Researcher: Which surface does the binder cover? The target is a GIY-YIG domain-containing protein from the Patescibacteria group.

Target sequence: MEGCVYILNTANGNKYIGSTINIERRYNEHAAGKVFSTKNKLPVTLIAFRKFSDVREAAMWEKKYKRSHGQLERDLKKGILVLTPQSKLRPDALPAGQSPLGGARP

Starting minibinder: NSLSIKEMLFRLIRLMEKRRKEMKKKSKKRDRAIKRLLREVRAAKDDDPDALSNAVDDALDIVSDYFPGDSEVYRAFLELAEAVQEWKKKQ

Backbone model:
């Protein structure tokens, strides 16, 4: 079962790190205000994602990135995550280094 | 089929409720998230693949955030995820 870790920028400048089995549907739900953890932080912008052949691995890496901004930064620089066009609006539009406690997830 | 997905979501929620009561660490955020998921699944129509798929993604967020070391909850989620993948092939 495939899965995906994804990174959003939220309106307040924070990063949201999540995982999903379908990134297009999940982004649309976030953008429409249907996801509780981000509905009050709209608009959101999808800036990066990482696909996995196993959704269990996506959930593990979501947790790793939430606990370690440094790991996320390294993986972004290495090209392990796919950058979206929206992330290229600024060279420094990559994640702001939010801790899991200060993240966008409940 | 969509009935199977919704039933599996209810079973996962019941397991989350059982396991949270056994955990020493209390979390109001976890408890509220589980209650929201239950309301979402109850409201989802059996033939609404978008609503059910969103509920599955919401369940994954809860499992990932609040049940990282619980093998029963993860196993139940994996069964659900496999069923969702098969269900999507029929859509």
């Amino acid at each position: 079962m495939e899965g995906c870790v994804y990174i959003l920028n939220t309106a307040n400048g924070n990063k949201y790190i999540g995982s999903t089995i379908n990134i297009e549907r999940r982004y649309n739900e976030h953008a429409a205000g249907k996801v509780f953890s981000t509905k009050n932080k709209l608009p959101v912008t999808l800036i990066a994602f990482r696909k996995f052949s196993d959704v269990r691995e996506a959930a593990m890496w979501e947790k790793k990135y939430k606990r370690s901004h440094g790991q996320l930064e390294r993986d972004l620089k290495k090209g392990i995550l796919v950058l979206t066009p929206q992330s290229k609006l600024r060279p420094d539009a990559l994640p702001a280094g939010q801790s899991p406690l200060g993240g966008a997830r409940p | 089929n969509s009935l199977s997905i919704k039933e599996m979501l209810f079973r996962l929620i019941r397991l989350m409720e059982k396991r949270r009561k056994e955990m020493k660490k209390k979390s109001k955020k976890r408890d509220r998230a589980i209650k929201r998921l239950l309301r979402e699944v109850r409201a989802a129509k059996d033939d609404d693949p978008d609503a059910l798929s969103n509920a599955v993604d919401d369940a994954l967020d809860i499992v990932s955030d609040y049940f990282p070391g619980d093998s029963e909850v993860y196993r139940a989620f994996l069964e659900l995820a496999e069923a969702v993948q098969e269900w999507k092939k029929k859509q």

Modeller: A patch of helices, strand and loops. The starting design has no reliable placement there. No binder here has been made or tested, and all structures and outcomes are computed. Each round is compared with the template, the best design so far.

Researcher: Assume Y66F+A81V goes into the binder's third and fourth helices, where neither residue has a defined contact. Is binding predicted to drop?

Modeller: No, it is predicted to stay about level, so the template stands. V81 rests against target M1 and V55, while F66 finds no consistent partner. The added hydrophobic contact seems to count for little.

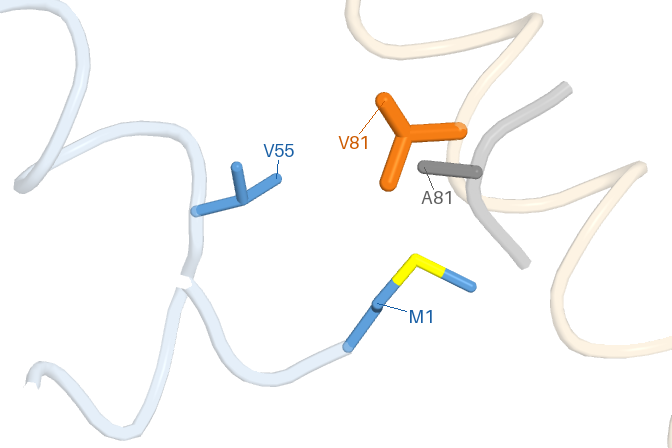
A81V near target M1 and V55, with the old side chain gray, the new one orange and target residues blue. In every panel, a dashed line is a polar contact in that particular model; the discussion ignores those that don't recur across predictions.

Researcher: Does D61S+Q85A, shortening two polar residues without known partners in those helices, give better affinity?

Modeller: No, poorer predicted affinity. The binder still has no clear placement, so contacts cannot explain it.

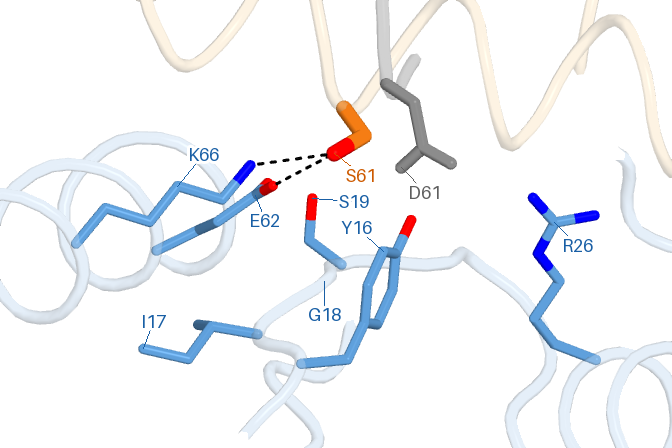
D61S with target Y16, S19, R26 and E62.

Researcher: Estimate whether S64W, at another third-helix position with no assigned contact, improves, impairs or maintains binding.

Modeller: It likely impairs it, by prediction. The large ring brings no settled pose, and the cause is unclear.

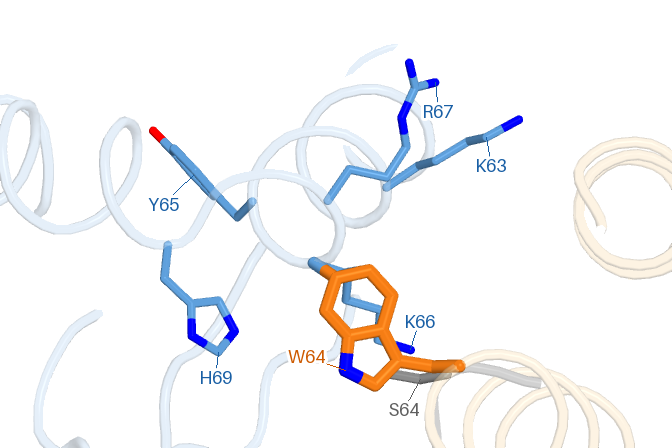
S64W near target K63, K66 and R67, with the old binder overlaid on the new pose.

Researcher: Would ordering D57Q+Q85E give me a better binder? Neither old residue has an established partner.

Modeller: Yes, a far better one is predicted, and it becomes the template. Q57 hydrogen-bonds to target T20 and the S19 backbone, and lies against T20 and R26. E85 touches target I21 and forms a salt bridge with R25. An amide suited to exposed backbone and an acid facing arginine plausibly fix the pose, though this round cannot divide the credit.

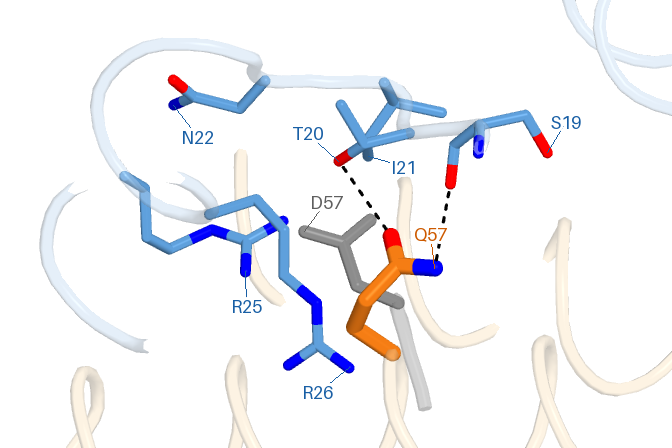
D57Q with target S19, T20 and R26.

Researcher: What is your verdict on N54S+Q57F: help, hindrance or neither? N54 hydrogen-bonds to target R26, E29 and the K34 backbone, and Q57 holds target S19 and T20.

Modeller: A large predicted hindrance, with no dependable pose left. Phenylalanine cannot make glutamine's hydrogen bonds and serine has less reach than asparagine, so either could be responsible.

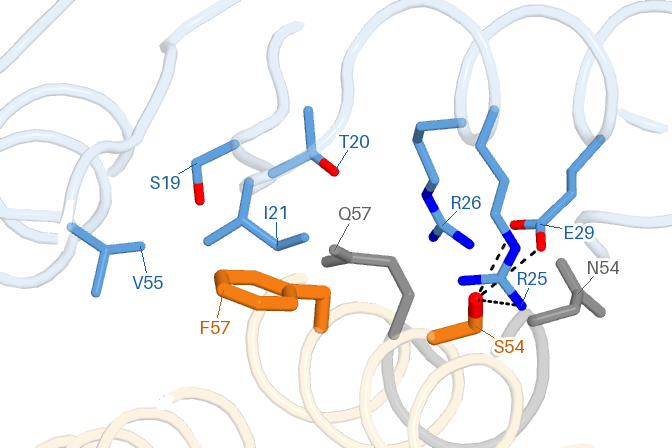
Q57F and N54S with target S19, T20, R26 and E29.

Researcher: Hypothetically, would P68L+E85D make binding worse or better? Loop residue P68 grazes target K63, and E85 pairs with target R25.

Modeller: Much worse in the prediction, and the placement becomes uncertain. Aspartate keeps the charge but may fall short of the arginine. Losing proline could also loosen the loop.

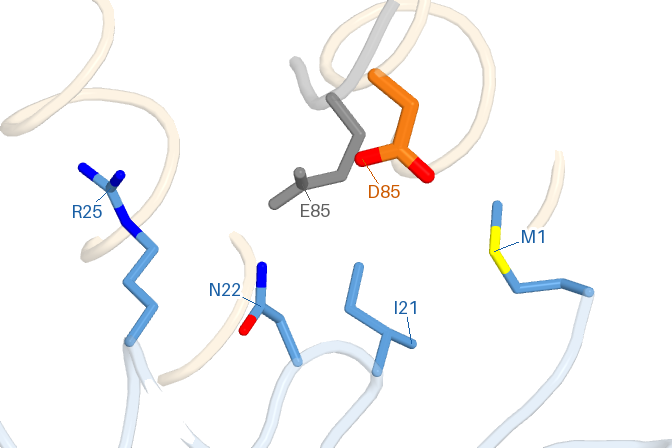
E85D with target I21, N22 and R25.

Researcher: Assume N54E+Y74F. N54 bonds to target R26, E29 and K34, while Y74, in the fourth helix, lies against target R56 and A59. Is binding predicted to drop?

Modeller: Yes, sharply, and the binder no longer settles. An acid beside target E29 may be repelled, but the missing tyrosine hydroxyl is not tested separately.

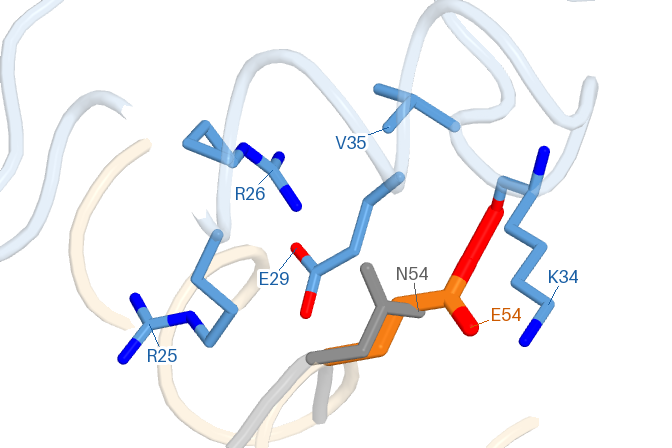
N54E with target R26, E29 and K34.

Researcher: Does E85Q alone, at the contact with target I21 and R25, give better affinity than the template has?

Modeller: No, far poorer predicted affinity, with no trustworthy pose. Glutamine is nearly the same size but neutral, which points to the salt bridge. This also shows that D57Q is not enough without E85.

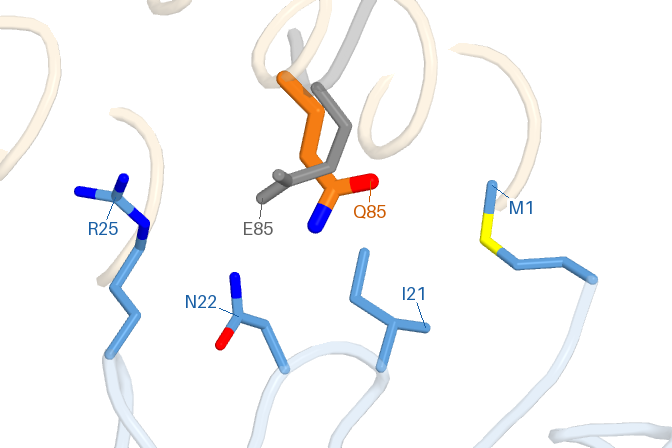
E85Q with target I21 and R25.

Researcher: Estimate the effect of Q57E+E85H, replacing the partners of target S19, T20 and R25.

Modeller: It likely impairs binding severely, as the predicted pose dissolves. Losing the acid at 85 could suffice. Glutamate at 57 also lacks the amide's hydrogen-bond donor, which may add to the cost.

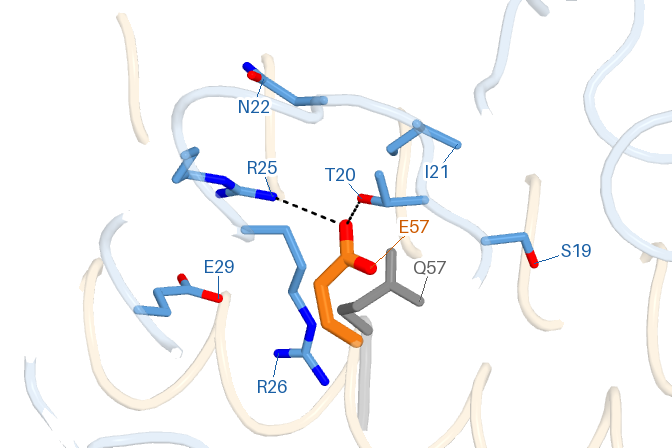
Q57E with target S19, T20 and R26.

Researcher: Would ordering N54R give me a better binder? It replaces the asparagine bonded to target R26, E29 and K34.

Modeller: Yes, the prediction is far better, and this is the new template. R54 lies along target E29 and K34 without the old hydrogen bonds. Its long side chain may fit this edge more closely, and positive charge may suit E29, although no salt bridge appears.

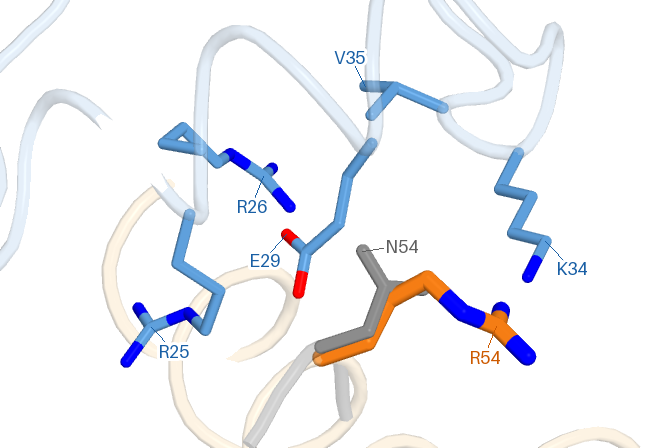
N54R with target R26, E29 and K34.

Researcher: And your verdict on D65N? This third-helix aspartate forms a salt bridge with target K66 but sits near the like charge of target E62.

Modeller: Neither help nor hindrance, as modelled, so the template keeps D65. N65 hydrogen-bonds to target K66. Giving up both an attraction and a repulsion probably evens out.

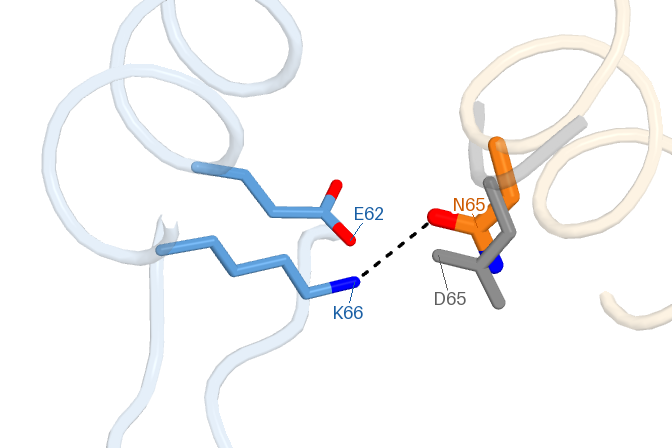
D65N with target E62 and K66.

Researcher: Hypothetically, would D58K+Y74M be worse or better? D58 pairs with target R26, and Y74 covers target R56 and A59.

Modeller: Far worse by prediction, leaving the pose unresolved. Lysine puts a positive charge beside an arginine, and methionine gives up a flat ring. Both are plausible costs.

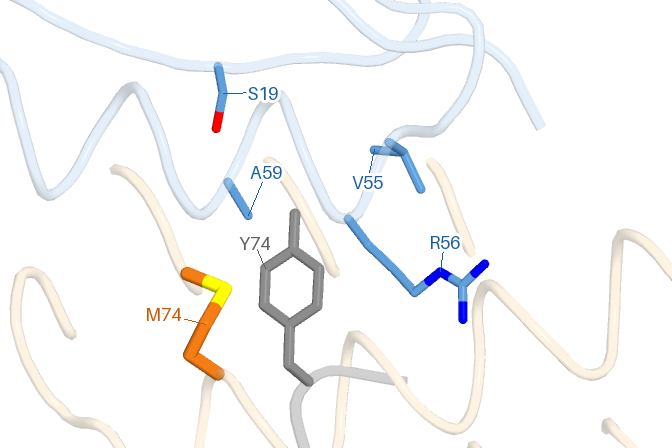
Y74M with target V55, R56 and A59.

Researcher: Assume M8R+D65N. M8, in the first helix, has no regular target contact, and D65 lies by target E62 and K66. Is binding predicted to drop?

Modeller: Yes, it is predicted to drop. N65 again bonds to target K66, R8 finds no partner, and binder R75 no longer sits near target R56. Since D65N alone is level, M8R is implicated, perhaps through the binder's own fold. The contacts do not explain it.

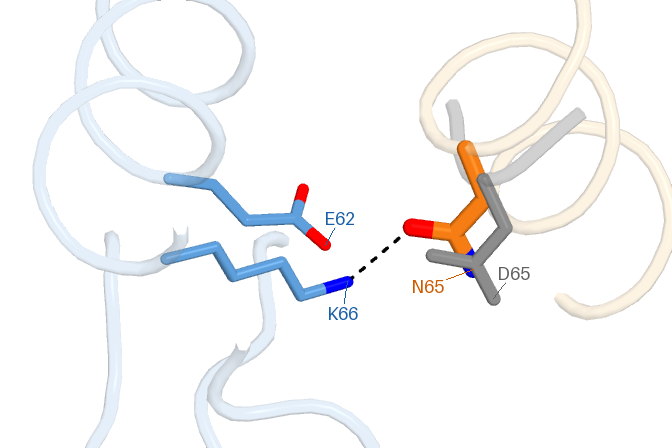
D65N with target E62 and K66.

Researcher: Does Y74W+E82K give better affinity? In the fourth helix, Y74 meets target R56 and A59, and E82 meets target M1.

Modeller: Yes, better predicted affinity, and both swaps enter the template. Each keeps its partners. Binder Q57 gains a hydrogen bond to the target's I21 backbone, and binder L60 now touches target T20 and V55. Binder L78 leaves V55, and R75 is no longer near target R56. The broader ring may seat the helices better, but neither swap is isolated.

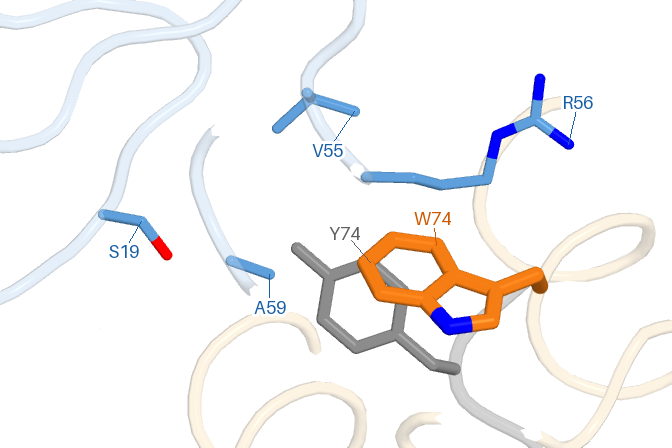
Y74W with target V55, R56 and A59.

Researcher: Estimate the effect of L60A+D61E in the third helix. L60 touches target T20 and V55, and D61 pairs with target R26.

Modeller: Binding is likely much impaired, by prediction. A60 loses its hold, and binder Q57 loses its bond to target I21. E61 keeps the salt bridge and adds a hydrogen bond to target Y16, so I suspect the missing leucine bulk, though the longer acid could also shift things.

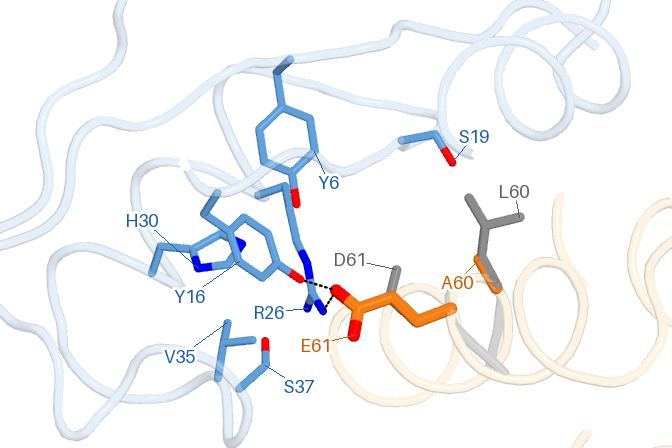
D61E and L60A with target Y16, S19 and R26.

Researcher: Would ordering R36N+D58Q give me a better binder? R36, in the second helix, leans on target F36, and D58 pairs with target R26.

Modeller: No, it is predicted to be worse. Neither amide keeps a lasting contact, probably for lack of reach at 36 and charge at 58. Binder S64 trades target A59 for a backbone hydrogen bond with K63, while the links to target I21 from Q57 and to target K66 from D65 disappear.

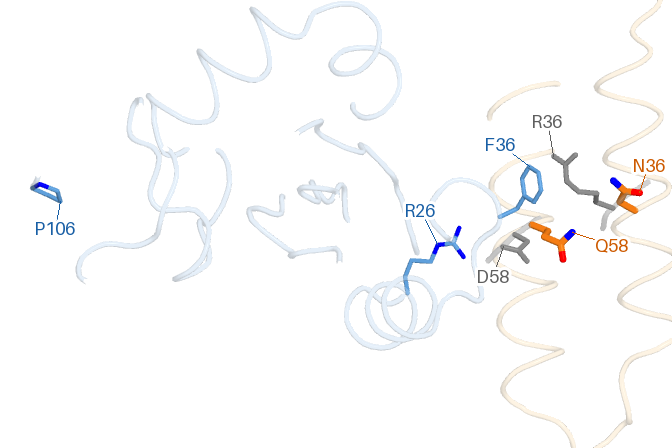
R36N and D58Q with target R26 and F36.

Researcher: Is K82V a help, a hindrance or neither? The lysine rests against target M1.

Modeller: A major predicted hindrance. V82 still touches M1, but the pose shifts. Binder S53, Q57 and L60 lose contact with target R25, I21 and T20 respectively. Binder D61 bonds to target Y16 but nears the like charge of E62, and binder S64 bonds to target K66. The local contact does not explain this, though β-branched valine may suit the helix poorly.

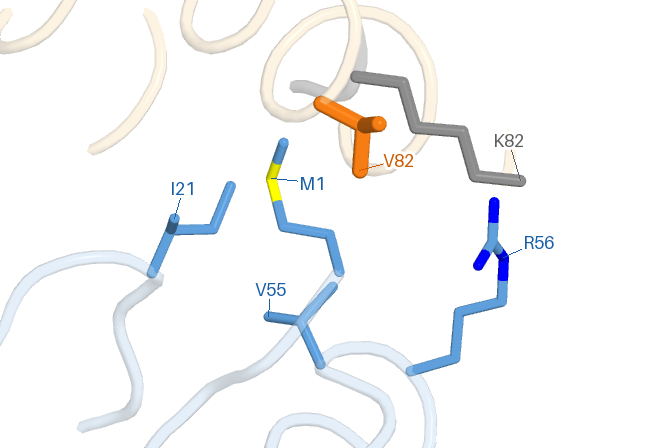
K82V near target M1, I21 and V55, with the old binder overlaid on the new pose.

Researcher: Hypothetically, would D58L+K82F be worse or better, replacing partners of target R26 and M1?

Modeller: Worse, as predicted. F82 keeps M1, but L58 has no stable partner, and binder D61 also lets go of target R26. Binder R36 leaves target F36 and Q57 loses target I21, while S64 gains the backbone bond with target K63. Losing the charge pairs at R26 is a plausible cause, with phenylalanine's share unknown.

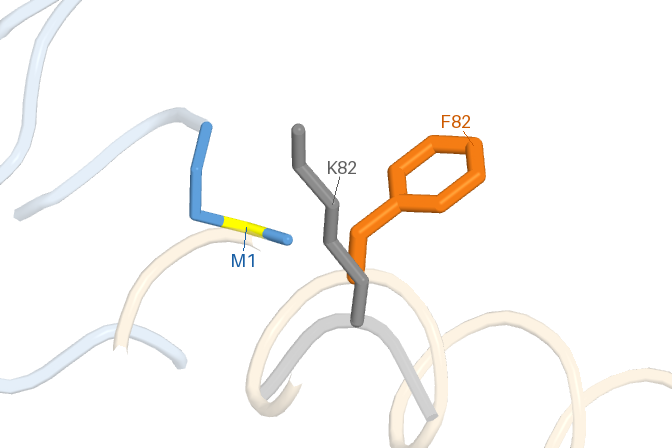
K82F with target M1.

Researcher: Assume D61N+D65S, at the salt bridges to target R26 and K66. Is binding predicted to drop?

Modeller: Yes, it is predicted to fall. N61 only brushes target S19 and R26, and S65 skims target K63. Binder S64 bonds with K63, but binder D58 loses target R26, R36 loses target F36 and Q57 loses target I21. Because neutralizing 65 is tolerated earlier, I lean toward the charge at 61, though serine is untested alone.

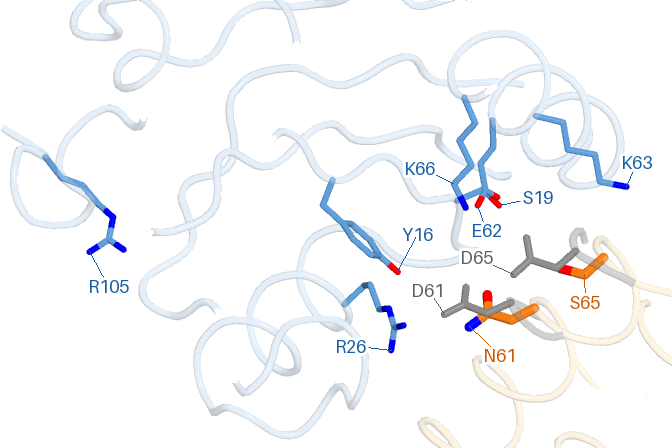
D65S and D61N with target S19, R26, K63 and K66.

Researcher: Which design is best overall?

Modeller: The one carrying N54R+D57Q+Y74W+E82K+Q85E, predicted to be far better than the start, with a confidently modelled interface.

Final sequence: NSLSIKEMLFRLIRLMEKRRKEMKKKSKKRDRAIKRLLREVRAAKDDDPDALSRAVQDALDIVSDYFPGDSEVWRAFLELAKAVEEWKKKQ

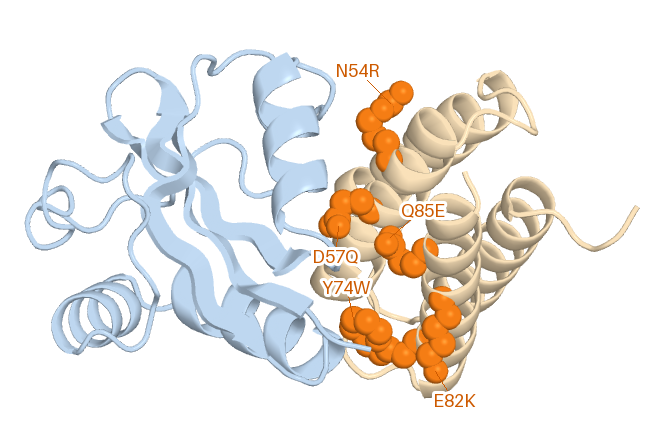
The final complex, with the target pale blue, the binder pale orange and side chains that differ from the start as orange spheres.

Researcher: So what does this target want from a binder?

Modeller: The predictions favor acids facing its arginines: binder E85 for target R25, and binder D58 and D61 for target R26. Between them, they favor glutamine at binder position 57 to hydrogen-bond with target S19, T20 and I21. They also favor arginine at 54 along target E29 and K34, leucine at 60 against target T20 and V55, tryptophan at 74 over target R56 and A59, and lysine at 82 beside target M1. Binder position 65 accepts either aspartate or asparagine.

Single swaps support E85, R54 and K82 most directly, while the other preferences rest on paired swaps. The predictions argue against neutralizing the acids that face arginine, trimming the leucine, or putting valine at 82.